# Side-chain swaps in a nanobody against a Paenibacillus acyl carrier protein

The target is an acyl carrier protein from Paenibacillus.

Target sequence: MNQNNLSQDINIIRELISSLSEPSRSIDSITTELAIENDLGIDSLQFIRFILEAEERLNRNIFNVENIAEIVTVGDIFELIQK

Starting nanobody, numbered sequentially like the target: QVQLQESGGGLVQAGGSLRLSCAGSGRFFSVINVAWFRQAPGKEREFVSSIIFKKNMKVYRDSVKGRFTIARDNAANAVYLQMNSLKPEDTAVYYCAAITRDDRDPYWGQGTQVTVSS

Predicted complex (target, then binder):
């Protein structure tokens, strides 16, 4: 993957997070230190929606049982998609 | 839309087993995930287990790993939670929940009581 595709992938992730946040947030406010559940209000059910939609839009098989358990922040997600 | 009904709860002695069933109807073909939650009186509802259909991925709360098993029966539009080696701390109302691709809000069952006596 080239760097332009990675930038697009990161933006797709921000869009998904923005749409699932409760209360809702603008894409620009989605920063790496924010916690998925505690800061963004994305509970375990909505997080399942996120991982499935992310893999579909990126056309990549990214998430598994082991790495899902380690995701706490937006930055953790960005680290996974950069690998 | 989607309707969910739990069954299989009851009273059991510590160390015993129960099998919960979450039966789905309506547009169950649109469901992407089924999860079990539980809630004891005066406590917040907590995640127990989930099965993600597309990935056939099964997730468990740490305190139930090795004791509980989640499984899907596609023919029956049902998800089961096999609960072995039950402990008094497992006492709660158990709820199944489903999310669909299209609907923002999850669908919930009415719950089934599980009581584990010492």
């Amino acid at each position: 993957m080239n760097q332009n595709n990675l930038s697009q992938d990161i933006n797709i992730i921000r869009e998904l997070i923005s749409s699932l946040s409760e209360p809702s947030r603008s894409i620009d406010s989605i920063t790496t230190e924010l916690a998925i559940e505690n800061d963004l209000g994305i509970d375990s059910l909505q997080f399942i929606r996120f991982i499935l939609e992310a893999e579909e839009r990126l056309n990549r098989n990214i998430f598994n049982v082991e790495n899902i358990a380690e995701i706490v922040t937006v930055g953790d997600i960005f680290e996974l998609i950069q690998k | 839309q989607v309707q969910l009904q739990e069954s299989g709860g009851g009273l059991v002695q510590a160390g015993g087993s129960l099998r919960l069933s979450c039966a789905g109807s309506g547009r169950f073909f649109s469901v992407i995930n089924v999860a079990w939650f539980r809630q004891a009186p005066g406590k917040e509802r907590e995640f127990v287990s989930s099965i993600i259909f597309k990935k056939n991925m099964k997730v468990y709360r740490d305190s139930v790993k090795g004791r509980f098993t989640i499984a899907r029966d596609n023919a029956a539009n049902a998800v089961y939670l096999q609960m072995n080696s039950l402990k008094p701390e497992d006492t709660a109302v158990y709820y199944c929940a489903a999310i669909t691709r299209d609907d923002r809000d999850p669908y919930w069952g009415q719950g089934t009581q599980v009581t584990v006596s010492s």

Every structure and every effect on binding described here is a computational prediction, not a measurement.

## Trial 1: I52V

With I52V, the predicted hold of the binder on the target is essentially unchanged. The binder's Ile52, in CDR2, rests against Ile48 and Leu52 on a target helix. Valine, one carbon shorter but similarly branched, reaches both, which may explain the tolerance. The starting design remains the current lead.

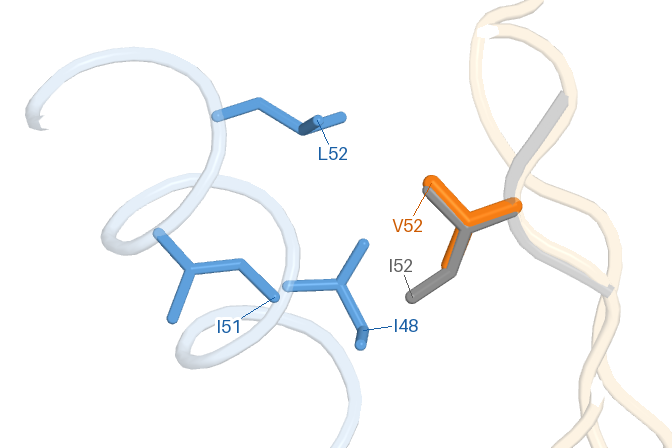
I52V beside target Ile48, Ile51 and Leu52, with the old side chain gray, the new one orange and target residues blue. Throughout, dashed lines are the polar contacts of just the one model drawn; the discussion ignores those that don't recur across predictions.

## Trial 2: I32F/I52L/D103P/P106S

Introducing I32F/I52L/D103P/P106S is predicted to lower binding sharply. In the current lead, the binder's Ile32 (CDR1) and Ile52 both meet target Leu52, while in CDR3 Pro106 lies against target Leu45 and the Asp103 backbone hydrogen-bonds to target Arg49. The variant cannot be placed reliably, so no single swap can be blamed, and all are dropped.

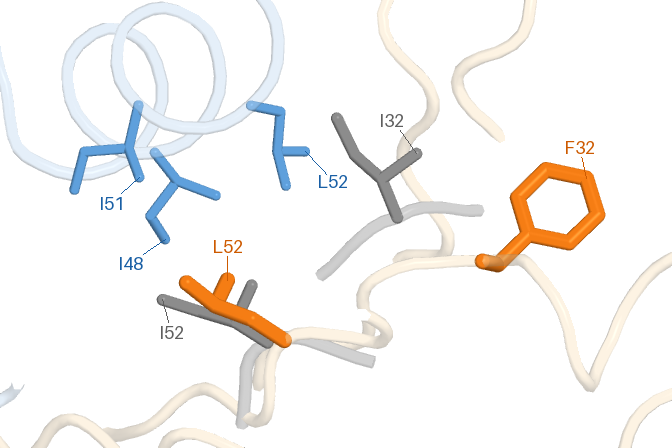
I52L and I32F with target Ile48, Ile51 and Leu52.

## Trial 3: N56D

In the N56D variant, the modelled bond with the target is about as strong as in the current lead. Neither side chain at this CDR2 position makes lasting contact with the target, so the added charge probably has little to act on. Asparagine stays.

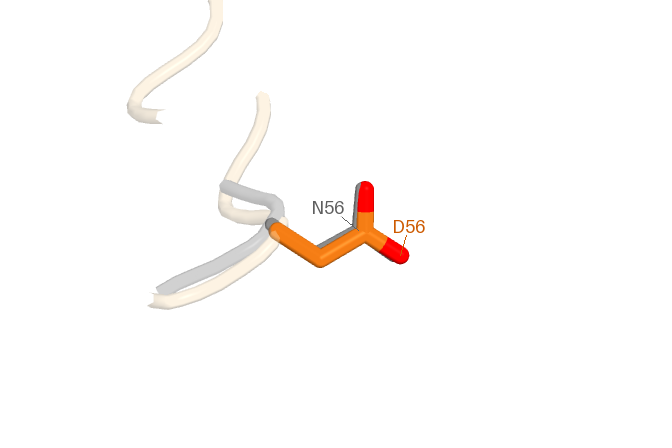
N56D, with no target residue near enough to be drawn.

## Trial 4: K55L

With K55L, the predicted hold loosens. The binder's Lys55, in CDR2, lies along target Leu52 and Glu55, forms a salt bridge with that glutamate, and hydrogen-bonds to target Asn61 and the Phe63 backbone. Leucine can supply none of these polar bonds, a likely cause of the loss, although its own pose is uncertain. Lysine is kept.

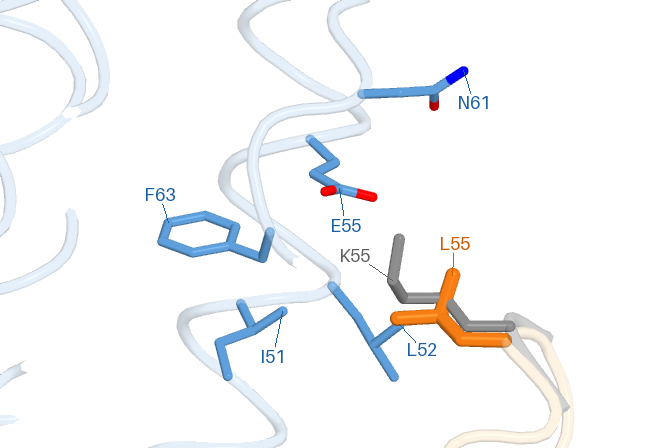
K55L among target Ile51, Leu52, Glu55, Asn61 and Phe63.

## Trial 5: I52L/R101I

Introducing I52L/R101I is expected to lower binding, and the pair is discarded. Beforehand, the binder's Ile52 meets target Ile48 and Leu52, and the backbone of Arg101 in CDR3 bonds to target Arg49; afterwards, no dependable pose emerges. Leucine's different branching may fit less well than isoleucine or valine, but it is never tested alone.

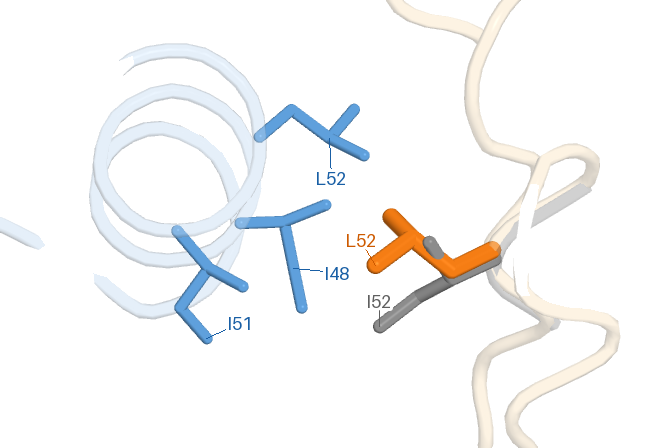
I52L next to target Ile48, Ile51 and Leu52.

## Trial 6: N33T/V59L

In the N33T/V59L variant, the predicted bond is far stronger than in the current lead. Threonine at CDR1 position 33 touches target Ile48, as asparagine did. In CDR2, Val59 had no steady partner, whereas the longer leucine reaches target Val65 and Ile68. This added hydrophobic contact plausibly contributes, though the swaps are not separated. The binder's Ile99 loses touch with target Ile48, but the variant becomes the current lead.

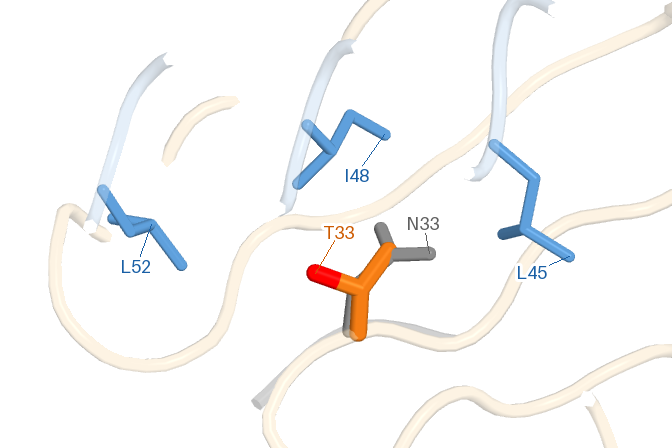
N33T with target Leu45, Ile48 and Leu52.

## Trial 7: K55R

With K55R, the computed hold loosens. Arginine preserves the salt bridge to target Glu55 and the hydrogen bond to the Phe63 backbone, but lies against target Asn61 instead of Leu52 and Glu55. Taken with K55L, this suggests that the site needs both lysine's charge and its slim, flexible chain. Lysine again stays.

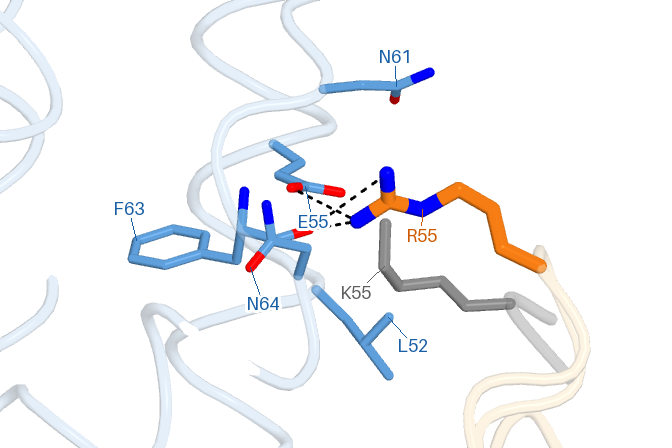
K55R with target Leu52, Glu55, Asn61, Phe63 and Asn64.

## Trial 8: I99L

Introducing I99L is predicted to raise binding. Isoleucine at this CDR3 position contacts target Leu45 and Arg49; leucine keeps both and adds Gln46. Moving the branch one carbon outward seems to let an equally hydrophobic side chain fit this helix more closely. The swap joins the current lead.

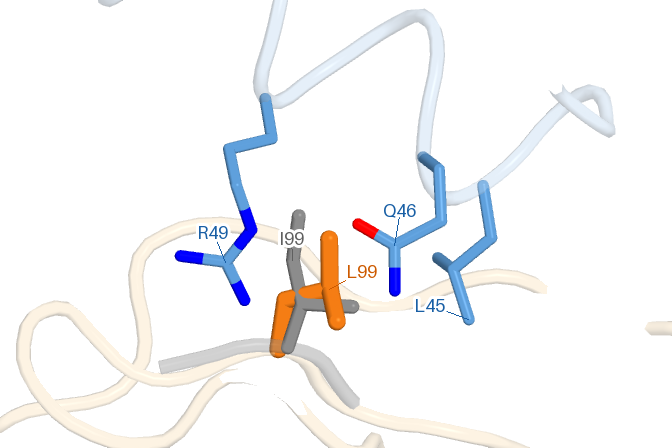
I99L against target Leu45, Gln46 and Arg49.

## Trial 9: D103Y/P106L

In the D103Y/P106L variant, the modelled bond is far weaker than in the current lead. Within CDR3, Tyr103 retains aspartate's backbone bond to target Arg49 and adds contact with Leu52, while Leu106 meets target Leu45 as proline did. Elsewhere, the binder's Lys55, Leu59 and Leu99 lose target Leu52, Val65 and Gln46, respectively. The bulkier loop may unseat the binder, and neither swap is kept.

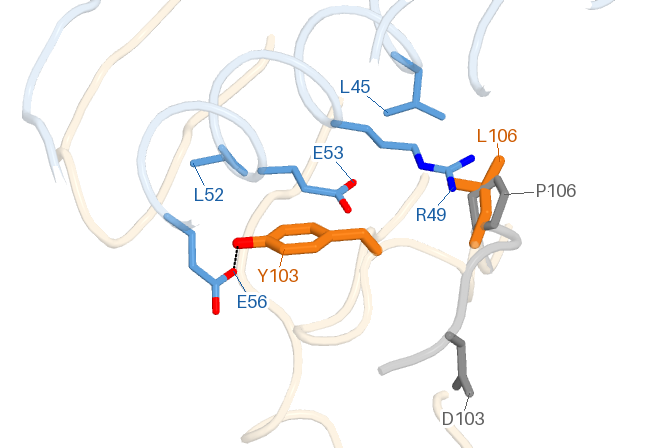
D103Y/P106L with target Leu45, Arg49, Leu52, Glu53 and Glu56, the old binder laid onto the new pose.

## Trial 10: F29S/S30D/T33G/K58A

With F29S/S30D/T33G/K58A, the predicted hold tightens. CDR1 positions 29 and 30 have no steady target contact before or after, and CDR2 position 58 only grazes target Val65 either way. Glycine at 33 gives up most of threonine's contact with target Ile48, while the binder's Lys55 gains target Ile51. These small shifts do not clearly explain the gain. All four swaps enter the current lead.

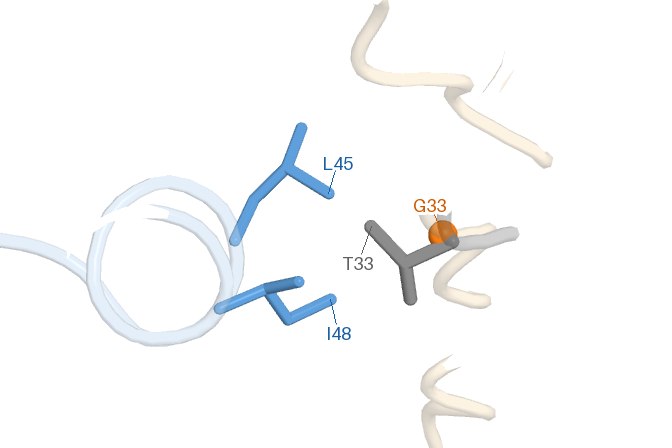
T33G near target Leu45 and Ile48.

## Trial 11: K55N/R101Q/R104H/P106M

Introducing K55N/R101Q/R104H/P106M is expected to lower binding greatly. In the current lead, Arg104 of CDR3 forms a salt bridge with target Glu22 and hydrogen-bonds to the Ser19 and Ser21 backbones, while its own backbone bonds to target Gln46. The swaps remove that arginine and Lys55, the partner of target Glu55, and alter the residues meeting target Arg49 and Leu45. Losing the salt bridges could well matter, but without a trustworthy pose the cause stays open. The set is dropped.

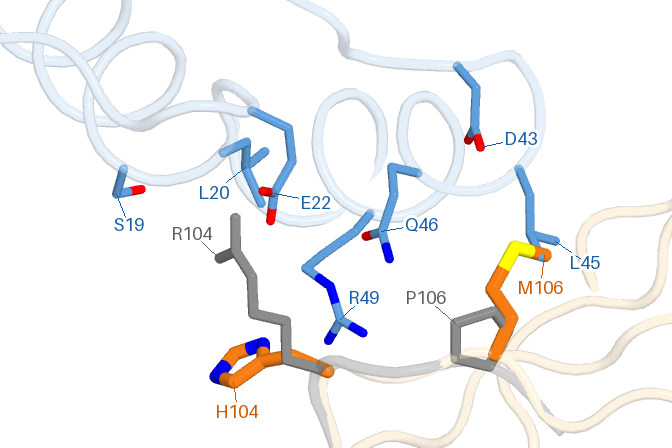
R104H and P106M with target Ser19, Leu20, Glu22, Asp43, Leu45, Gln46 and Arg49, the variant laid onto the earlier design's pose.

## Trial 12: L59Q/L99R

In the L59Q/L99R variant, the predicted bond is weaker than in the current lead. The binder's Gln59 keeps target Ile68 but loses Val65. Arg99 loses target Gln46 and brings a positive charge close to target Arg49, where repulsion is likely. The binder's Thr100 and Arg104 also shed hydrogen bonds, and new contacts with target Leu45 and Arg49 apparently fail to compensate. Both leucines stay.

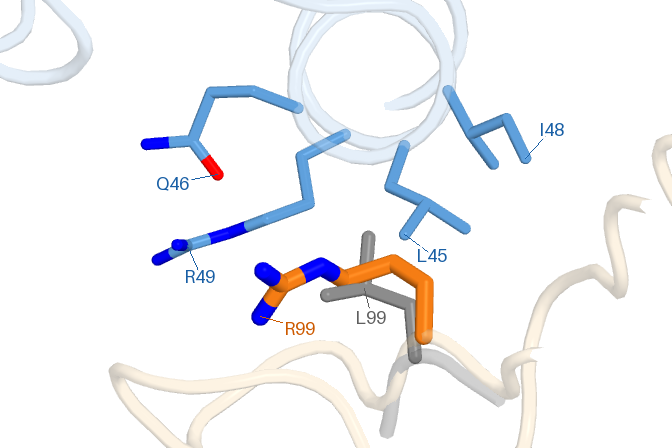
L99R with target Leu45, Gln46, Ile48 and Arg49.

## Trial 13: G33D/S50T/L99Q/R101K

With G33D/S50T/L99Q/R101K, the modelled hold loosens. The binder's Asp33 and Thr50 (CDR2) press on target Ile48, which their predecessors only brushed. Gln99 trades contact with target Gln46 for hydrogen bonds to Arg49 and the Leu45 backbone, and Lys101 adds a salt bridge to target Glu56. Against this, the binder's Lys54, Lys55 and Arg104 lose contacts. The new polar bonds may not repay the cost of stripping water from polar groups beside a hydrophobic surface. Nothing is carried forward.

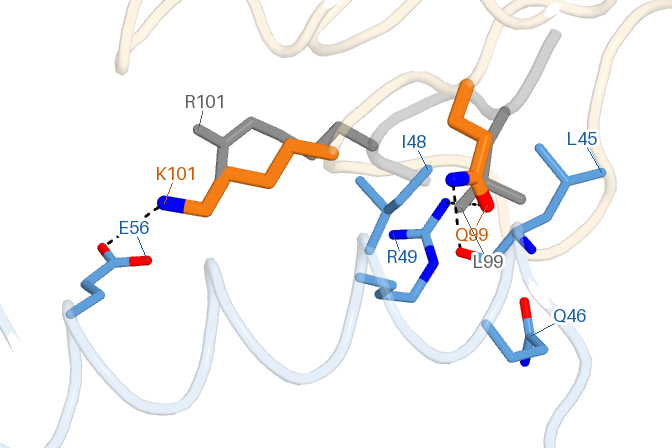
L99Q and R101K with target Leu45, Gln46, Ile48, Arg49 and Glu56.

## Trial 14: P106L

Introducing P106L is predicted to lower binding steeply. Leucine still meets target Leu45, and the binder's Leu99 and Arg104 even gain target Ile48 and Leu20, respectively, so contacts do not explain the loss. Proline's ring may hold CDR3 in a useful shape, which would fit the poor showing of every variant replacing it. This swap alone could account for trial 9, and proline is retained.

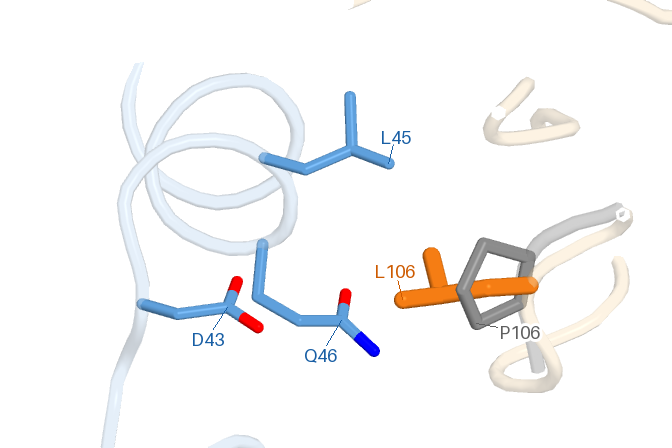
P106L beside target Asp43, Leu45 and Gln46.

## Trial 15: G33D/L59T

In the G33D/L59T variant, the computed bond is much weaker than in the current lead. The binder's Asp33 sets a charge against hydrophobic target Ile48, where glycine left room, and the short Thr59 loses target Val65 and Ile68. Binder Leu99 also slips from target Leu45 and Gln46. Either swap could be responsible, and both are dropped.

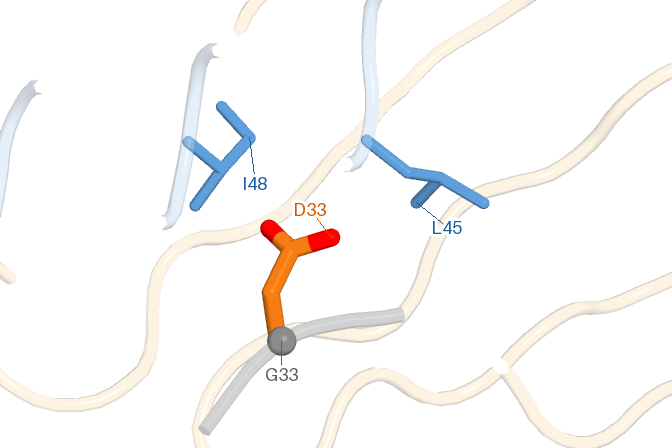
G33D with target Leu45 and Ile48.

## Trial 16: I51V/L59D/T100M/R104D

With I51V/L59D/T100M/R104D, the predicted hold loosens greatly. Binder position 51 (CDR2) still only skims target Ile48, and position 100 (CDR3) keeps its backbone bond to target Arg49. Asp59, however, loses target Val65 and hardly reaches Ile68. Asp104 keeps its backbone bond to target Gln46 but forfeits the links to Ser19, Ser21 and Glu22. The aspartates are the likelier causes, though neither is isolated, and the current lead stands.

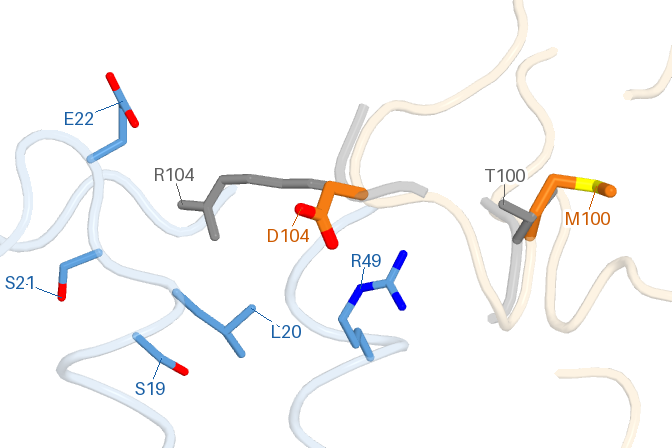
R104D and T100M with target Ser19, Leu20, Ser21, Glu22 and Arg49.

## Trial 17: L59V/L99E

Introducing L59V/L99E is expected to lower binding. The binder's Val59 reaches target Ile68 but not Val65. Glu99 gains a salt bridge with target Arg49 and loses Gln46, while binder Ala35, Ala97 and Trp108 gain contact with target Leu45. A complementary charge seems insufficient to offset the loss of both leucines, so they are kept.

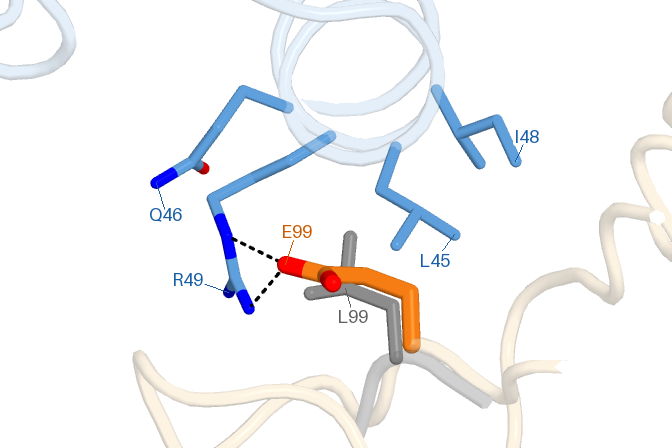
L99E with target Leu45, Gln46, Ile48 and Arg49.

## The resulting design and the target's preferences

The best design comes from trial 10 and carries F29S/S30D/N33G/K58A/V59L/I99L. It is predicted to bind far better than the start, with a confidently modelled interface.

Final sequence: QVQLQESGGGLVQAGGSLRLSCAGSGRFSDVIGVAWFRQAPGKEREFVSSIIFKKNMALYRDSVKGRFTIARDNAANAVYLQMNSLKPEDTAVYYCAALTRDDRDPYWGQGTQVTVSS

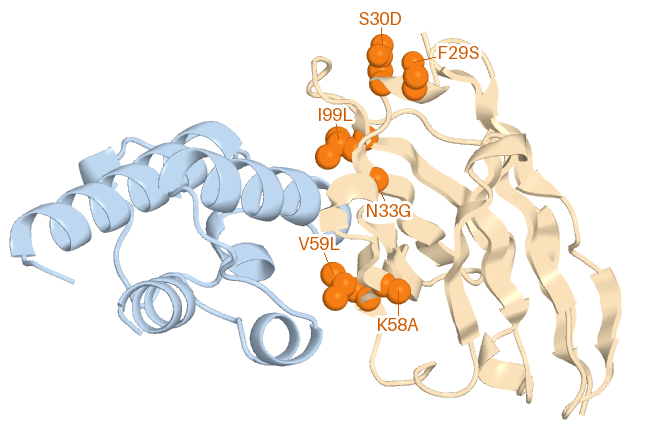
The final complex, target pale blue and binder pale orange, with side chains that differ from the start as orange spheres.

The predictions favor hydrophobic cover for the target helix bearing Leu45, Ile48 and Leu52, supplied by the binder's Ile32, framework Phe37, isoleucine or valine at 52, leucine at 99 and proline at 106. They also favor leucine at binder position 59, long enough to span target Val65 and Ile68, although it was only changed alongside other swaps.

Around this core, they favor lysine at binder position 55 for target Glu55 and the Phe63 backbone, and probably arginine at 104 for target Glu22. Target Arg49 is held by the CDR3 backbone at 100, 101 and 103, so loop shape appears to matter.

The swaps to avoid are leucine or arginine at binder position 55 and any replacement of Pro106, most clearly by leucine. On evidence from combined swaps, the predictions also disfavor leucine at 52, aspartate at 33 or 104, shorter or polar residues at 59, and polar or charged residues at 99, even when these form new hydrogen bonds or salt bridges.